Student: The target is an acetyltransferase from Lactobacillaceae: MFTFDTFFINHLNIALVFPETSHAKPLFDAINQDRDDLSRWMPWAKTTQSIDDEIKFINYARIQNAKSTLFELVIVANNQAVGMIDLHHISPTNKTAELGYWLASQYQGKGIISESVNRLVAFAFNQLNLHKIILQADSENDKSIAVAQRLGFKHEGSLKDQITYQNQFKTLEVFAKFSH

The starting minibinder is: MSLIFGRKNLDGSITVDLLTEEDSYEVILSDADDVKDAVDVVVEKFGVKRFQAFERPAEGDSKKIPKLLYDKRN

Tutor: All structures and outcomes here are computed predictions, untested by experiment.

Student: What does Ser2Tyr do in the binder's first strand?

Tutor: The predicted effect is strongly negative. Ser2 only grazes the target's Ala66, and with tyrosine the binder has no reliable placement. A large ring may not fit where serine does.

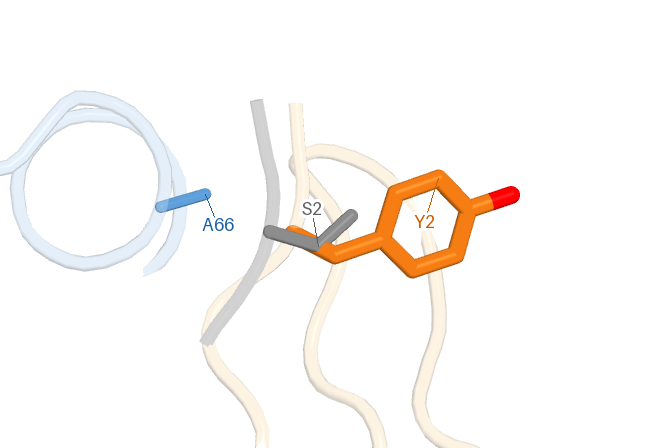
Ser2Tyr beside target Ala66, with the old side chain gray, the new one orange and the target's residues blue. Throughout, dashed lines are the polar contacts of just the one model drawn; the text goes by what most predictions agree on, which may be fewer bonds.

Student: How about Pro66Ile/Leu68Ser, in a loop and the fifth strand?

Tutor: This candidate comes out far behind in the prediction. Pro66 rests against target Phe4 and Phe123, while Leu68 touches target Gln127 and hydrogen-bonds to it through the backbone. The new complex is too uncertain to read. Losing proline's rigidity or leucine's nonpolar surface could matter, but the pair doesn't separate them.

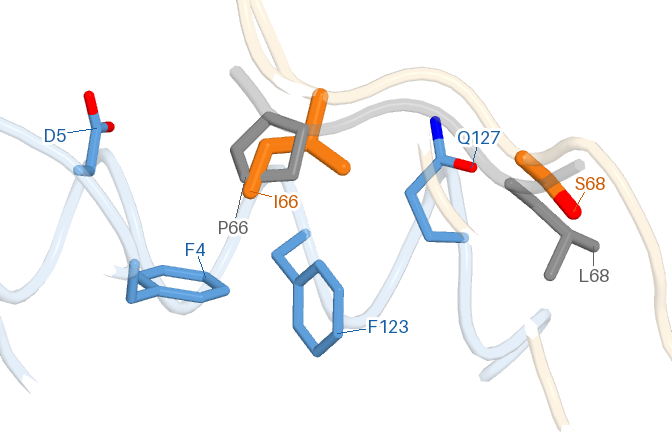
Pro66Ile/Leu68Ser with target Phe4, Asp5, Phe123 and Gln127.

Student: And Lys67Ser, between those two?

Tutor: It is predicted to be very harmful. The binder's Lys67 lies against target Gln127, and the serine variant finds no convincing position. Lysine's long carbon chain may supply packing that serine is too short to offer.

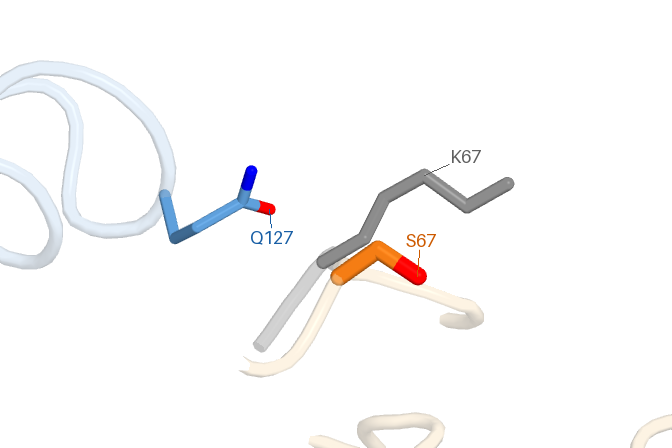
The binder's Lys67Ser with target Gln127.

Student: What happens with Leu3His in the first strand?

Tutor: The prediction puts it far behind. Leu3 sits against target Phe18, and with histidine the binding arrangement is uncertain. A polar ring is probably a poorer partner for that phenylalanine than a hydrocarbon side chain.

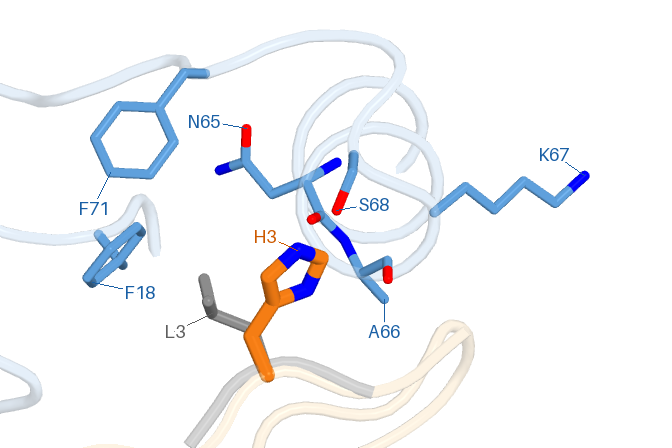
Leu3His laid onto the earlier design's pose, with target Phe18, Asn65, Ala66, Lys67, Ser68 and Phe71.

Student: What about Ser2Met?

Tutor: It is predicted to be strongly deleterious. Serine's light touch on target Ala66 gives way to a complex with no dependable geometry. Flexible methionine fares poorly, as tyrosine does, which suggests size is the difficulty.

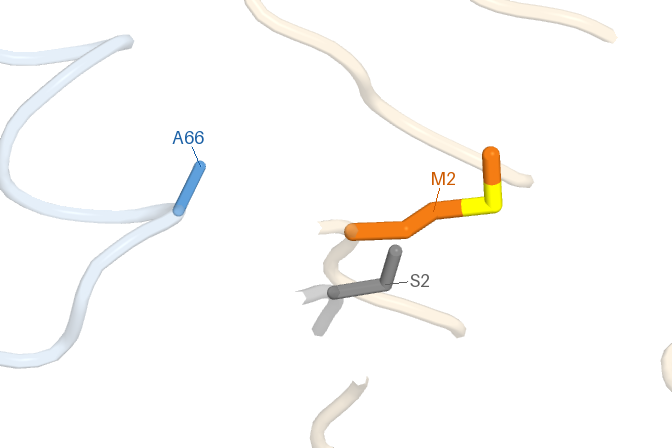
Ser2Met beside target Ala66.

Student: How does Lys67Ser/Leu68Ser fare?

Tutor: Its predicted effect is heavily negative. Both original binder residues contact target Gln127, and with two serines the binder cannot be placed reliably. Serine keeps the backbone groups needed for hydrogen bonding but offers little packing surface. Lys67Ser is already very costly alone, so Leu68Ser's share is unknown.

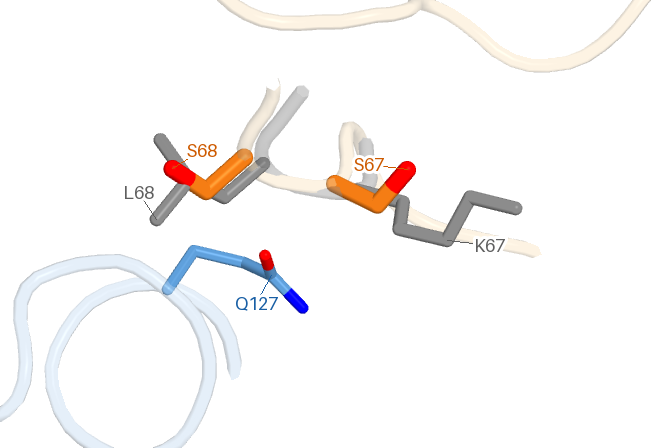
The binder's Lys67Ser/Leu68Ser with target Gln127.

Student: And the loop substitution Glu21Trp?

Tutor: It comes out far behind in the prediction. Glu21 leans on the target's Lys67, whereas tryptophan leaves no trustworthy contacts to inspect. An acidic side chain plausibly suits that positive neighbour, and tryptophan both removes the charge and adds bulk.

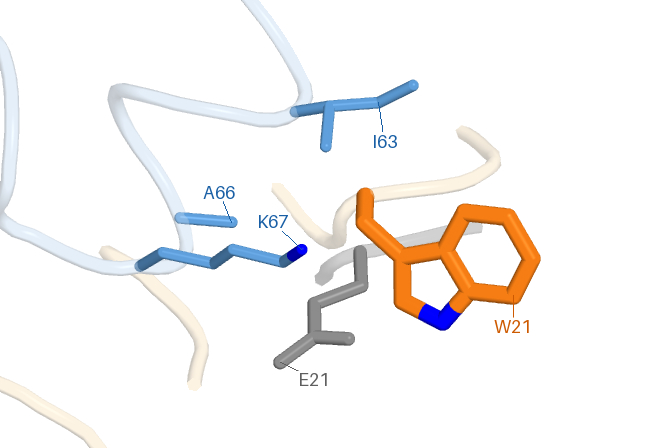
Glu21Trp with target Ile63, Ala66 and Lys67.

Student: What does Leu69Lys do in the fifth strand?

Tutor: It is predicted to be very harmful. Leu69 has no consistent target contact, yet lysine leaves the whole placement in doubt. The contacts don't explain this; perhaps leucine supports the binder's own fold.

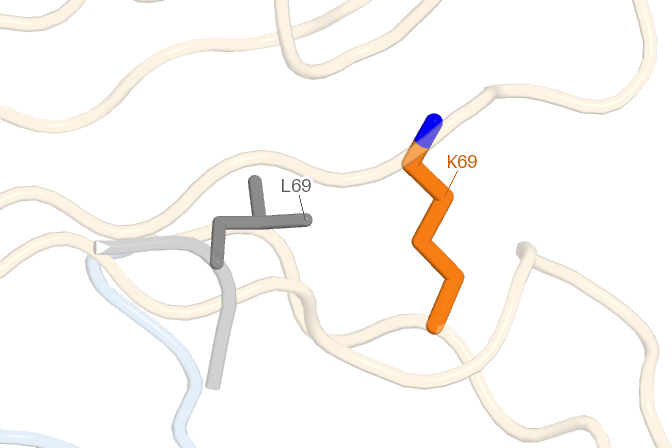
Leu69Lys laid onto the earlier design's pose, with no target residue close enough to draw.

Student: How about Phe54Trp in the fourth strand?

Tutor: Here the predicted effect is strongly negative, so the starting design remains the running best. Phe54 nestles against target Phe123 and Leu128, a hydrophobic patch. Tryptophan yields no credible arrangement, possibly because its larger double ring is the wrong shape for that space.

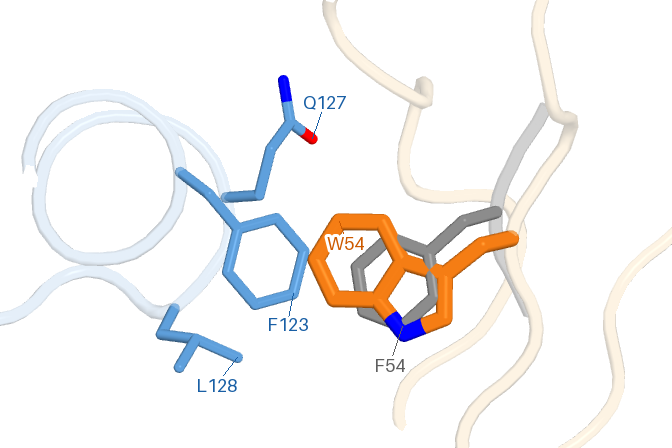
Phe54Trp with target Phe123, Gln127 and Leu128.

Student: And Gln52Met, on the same strand?

Tutor: This candidate comes out far ahead in the prediction and becomes the running best. Gln52 hydrogen-bonds to target Ser68. Methionine gives up that bond and only brushes target Ser68 and Leu128. A nonpolar chain of similar length may suit the edge of the hydrophobic patch better than an amide, although such light contacts don't fully explain so large a gain.

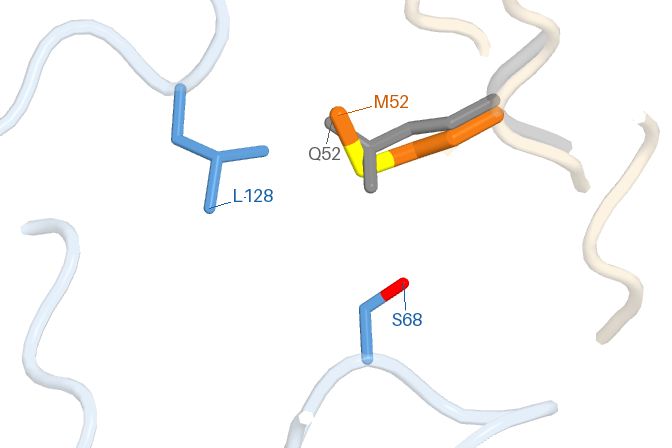
Gln52Met with target Ser68 and Leu128.

Student: With Met52 carried forward, what does Phe54Val do?

Tutor: It is predicted to be strongly deleterious. The ring that meets target Phe123 and Leu128 is gone, and the binder's position becomes uncertain. Valine is hydrophobic but probably too short to span the patch. Taken with tryptophan, this suggests that the site needs a particular size and shape.

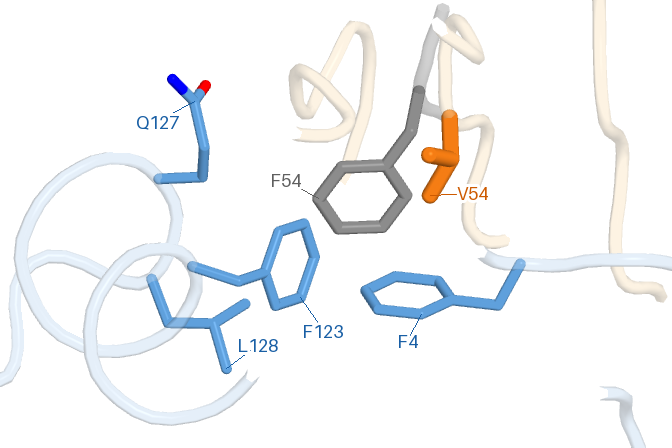
Phe54Val with target Phe4, Phe123, Gln127 and Leu128.

Student: What about Thr20Met/Met52Asn?

Tutor: The pair falls far behind the running best in the prediction. Thr20, in a loop, skims target Ala66, and Met52 lightly meets target Ser68 and Leu128; their replacements cannot be located with confidence. Returning an amide to position 52 may undo methionine's benefit, but the added bulk at position 20 could also be responsible.

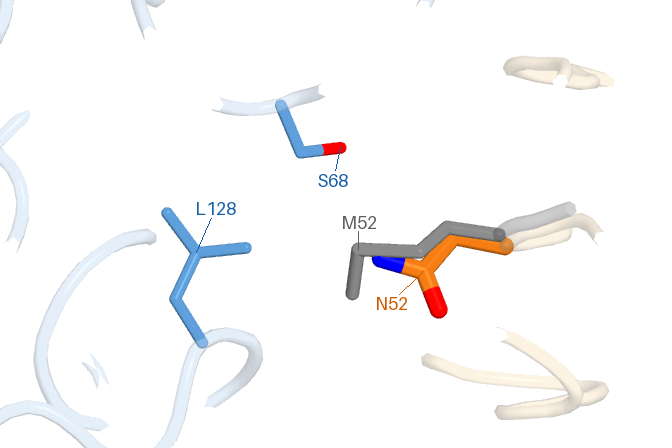
Met52Asn with target Ser68 and Leu128.

Student: How does the loop substitution Lys64Asn fare?

Tutor: It is predicted to be beneficial, and it joins Met52 in the running best. Lysine and asparagine both make only glancing contact with target Asp5 and Arg119. The gains appear elsewhere: binder Leu19 now reaches target Arg62, and binder Ile65 meets target Arg119. Removing a positive charge near that arginine may let the loop settle closer.

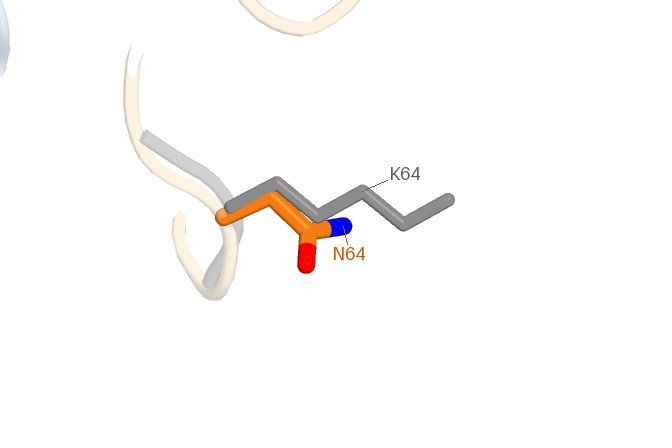
Lys64Asn, with no target residue close enough to draw.

Student: And Asp17Tyr in the second strand?

Tutor: The predicted effect is strongly negative. Asp17 contacts target Phe2. Tyrosine keeps that partner and adds target Phe18, but binder Ile65 loses its contact with target Arg119. The ring may shift the binder at the expense of another part of the interface, so an extra local contact need not be a gain overall.

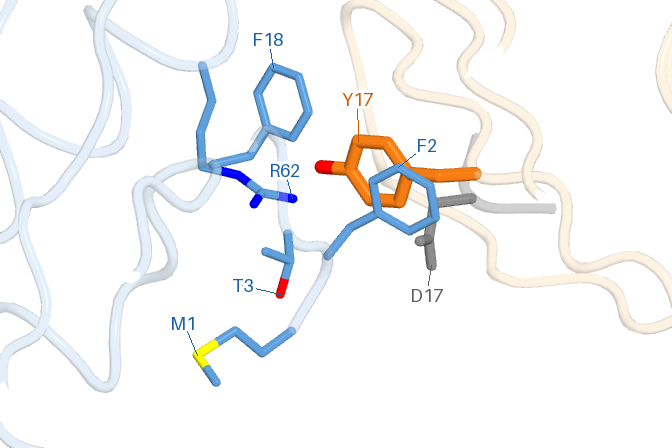
Asp17Tyr with target Met1, Phe2, Thr3, Phe18 and Arg62.

Student: What happens with Arg56Met, in a loop?

Tutor: That substitution is predicted to be very harmful. Arg56 lies along target Thr3, and in the starting design it also hydrogen-bonds to that residue's backbone. With methionine, no reliable complex emerges. A long side chain alone seems insufficient, so arginine's charged, hydrogen-bonding tip may matter.

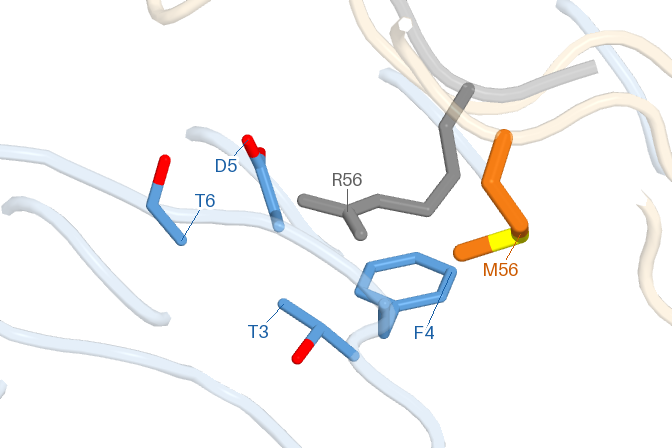
Arg56Met with target Thr3, Phe4, Asp5 and Thr6.

Student: How about Ser2Ala/Asp17Asn?

Tutor: The pair is predicted to be helpful, and both substitutions enter the running best. By this stage Ser2 forms a backbone-to-backbone hydrogen bond with target Ala66, which alanine preserves. Asn17 rests on target Phe2, just as aspartate does. These unchanged contacts don't explain the gain. A neutral amide may sit more comfortably beside an aromatic ring, and alanine stays small, but neither can be credited alone.

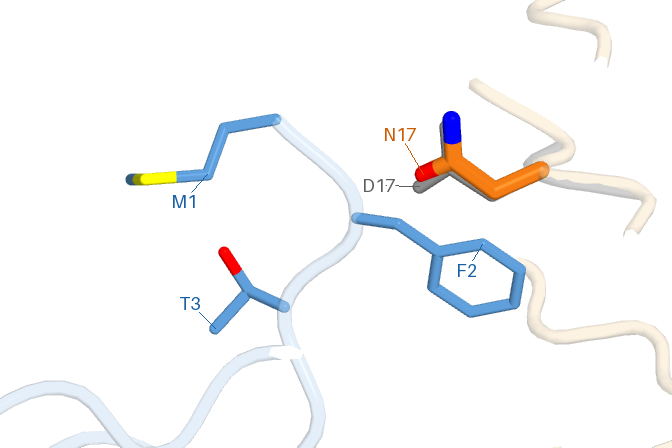
Asp17Asn with target Met1, Phe2 and Thr3.

Student: And Ala2Leu?

Tutor: It comes out far behind in the prediction. The backbone hydrogen bond to target Ala66 dwindles to a faint touch, and binder Leu19 loses target Arg62. As with tyrosine and methionine here, the likely problem is bulk that holds the backbones apart.

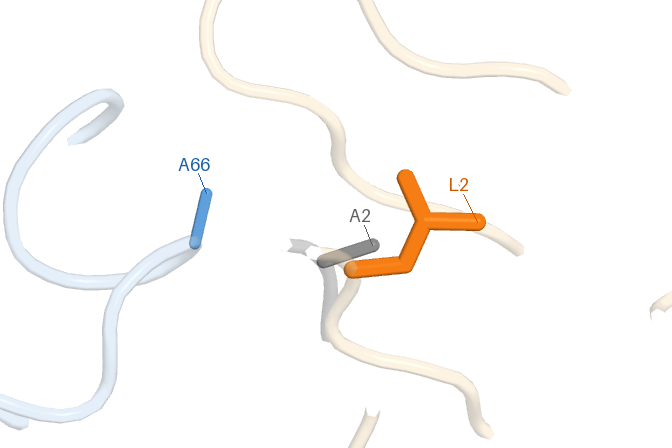
Ala2Leu beside target Ala66.

Student: Which candidate is best overall?

Tutor: The one carrying Ser2Ala/Asp17Asn/Gln52Met/Lys64Asn, which comes out far ahead of the start and has a confidently predicted interface: MALIFGRKNLDGSITVNLLTEEDSYEVILSDADDVKDAVDVVVEKFGVKRFMAFERPAEGDSKNIPKLLYDKRN

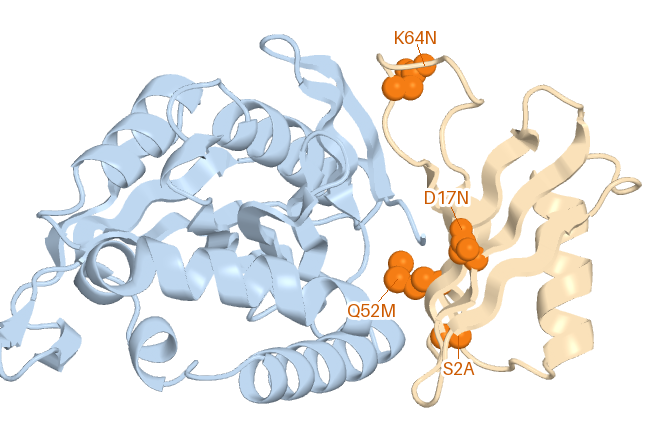
The whole final complex, with the target pale blue, the binder pale orange and the side chains that differ from the start as orange spheres.

Student: What does this target want from a binder?

Tutor: The predictions favor well-fitted nonpolar side chains on two patches. Binder Leu3, Phe5 and Leu19 cover the region around target Phe2 and Phe18. Binder Met52, Phe54, Ile65 and Pro66 cover the region around target Phe123 and Leu128, with methionine preferred to glutamine at 52, and phenylalanine to either tryptophan or valine at 54.

Around those patches, they favor keeping binder Glu21 by target Lys67, binder Arg56 by target Thr3, and binder Lys67 by target Gln127. The best candidate also has hydrogen bonds from its Ser24 to target Arg62, and from its Ser62 and Leu68 backbones to target Arg119 and Gln127, respectively. Binder position 2 does best small, with its backbone close to target Ala66. Asparagine is favored at 64 and, at least alongside Ala2, at 17.

In the binder, the predictions argue against bulky side chains at 2, histidine at 3, tyrosine at 17, tryptophan at 21, methionine at 56 and serine at 67. They also favor leucine over lysine at 69, even though that leucine makes no steady contact with the target.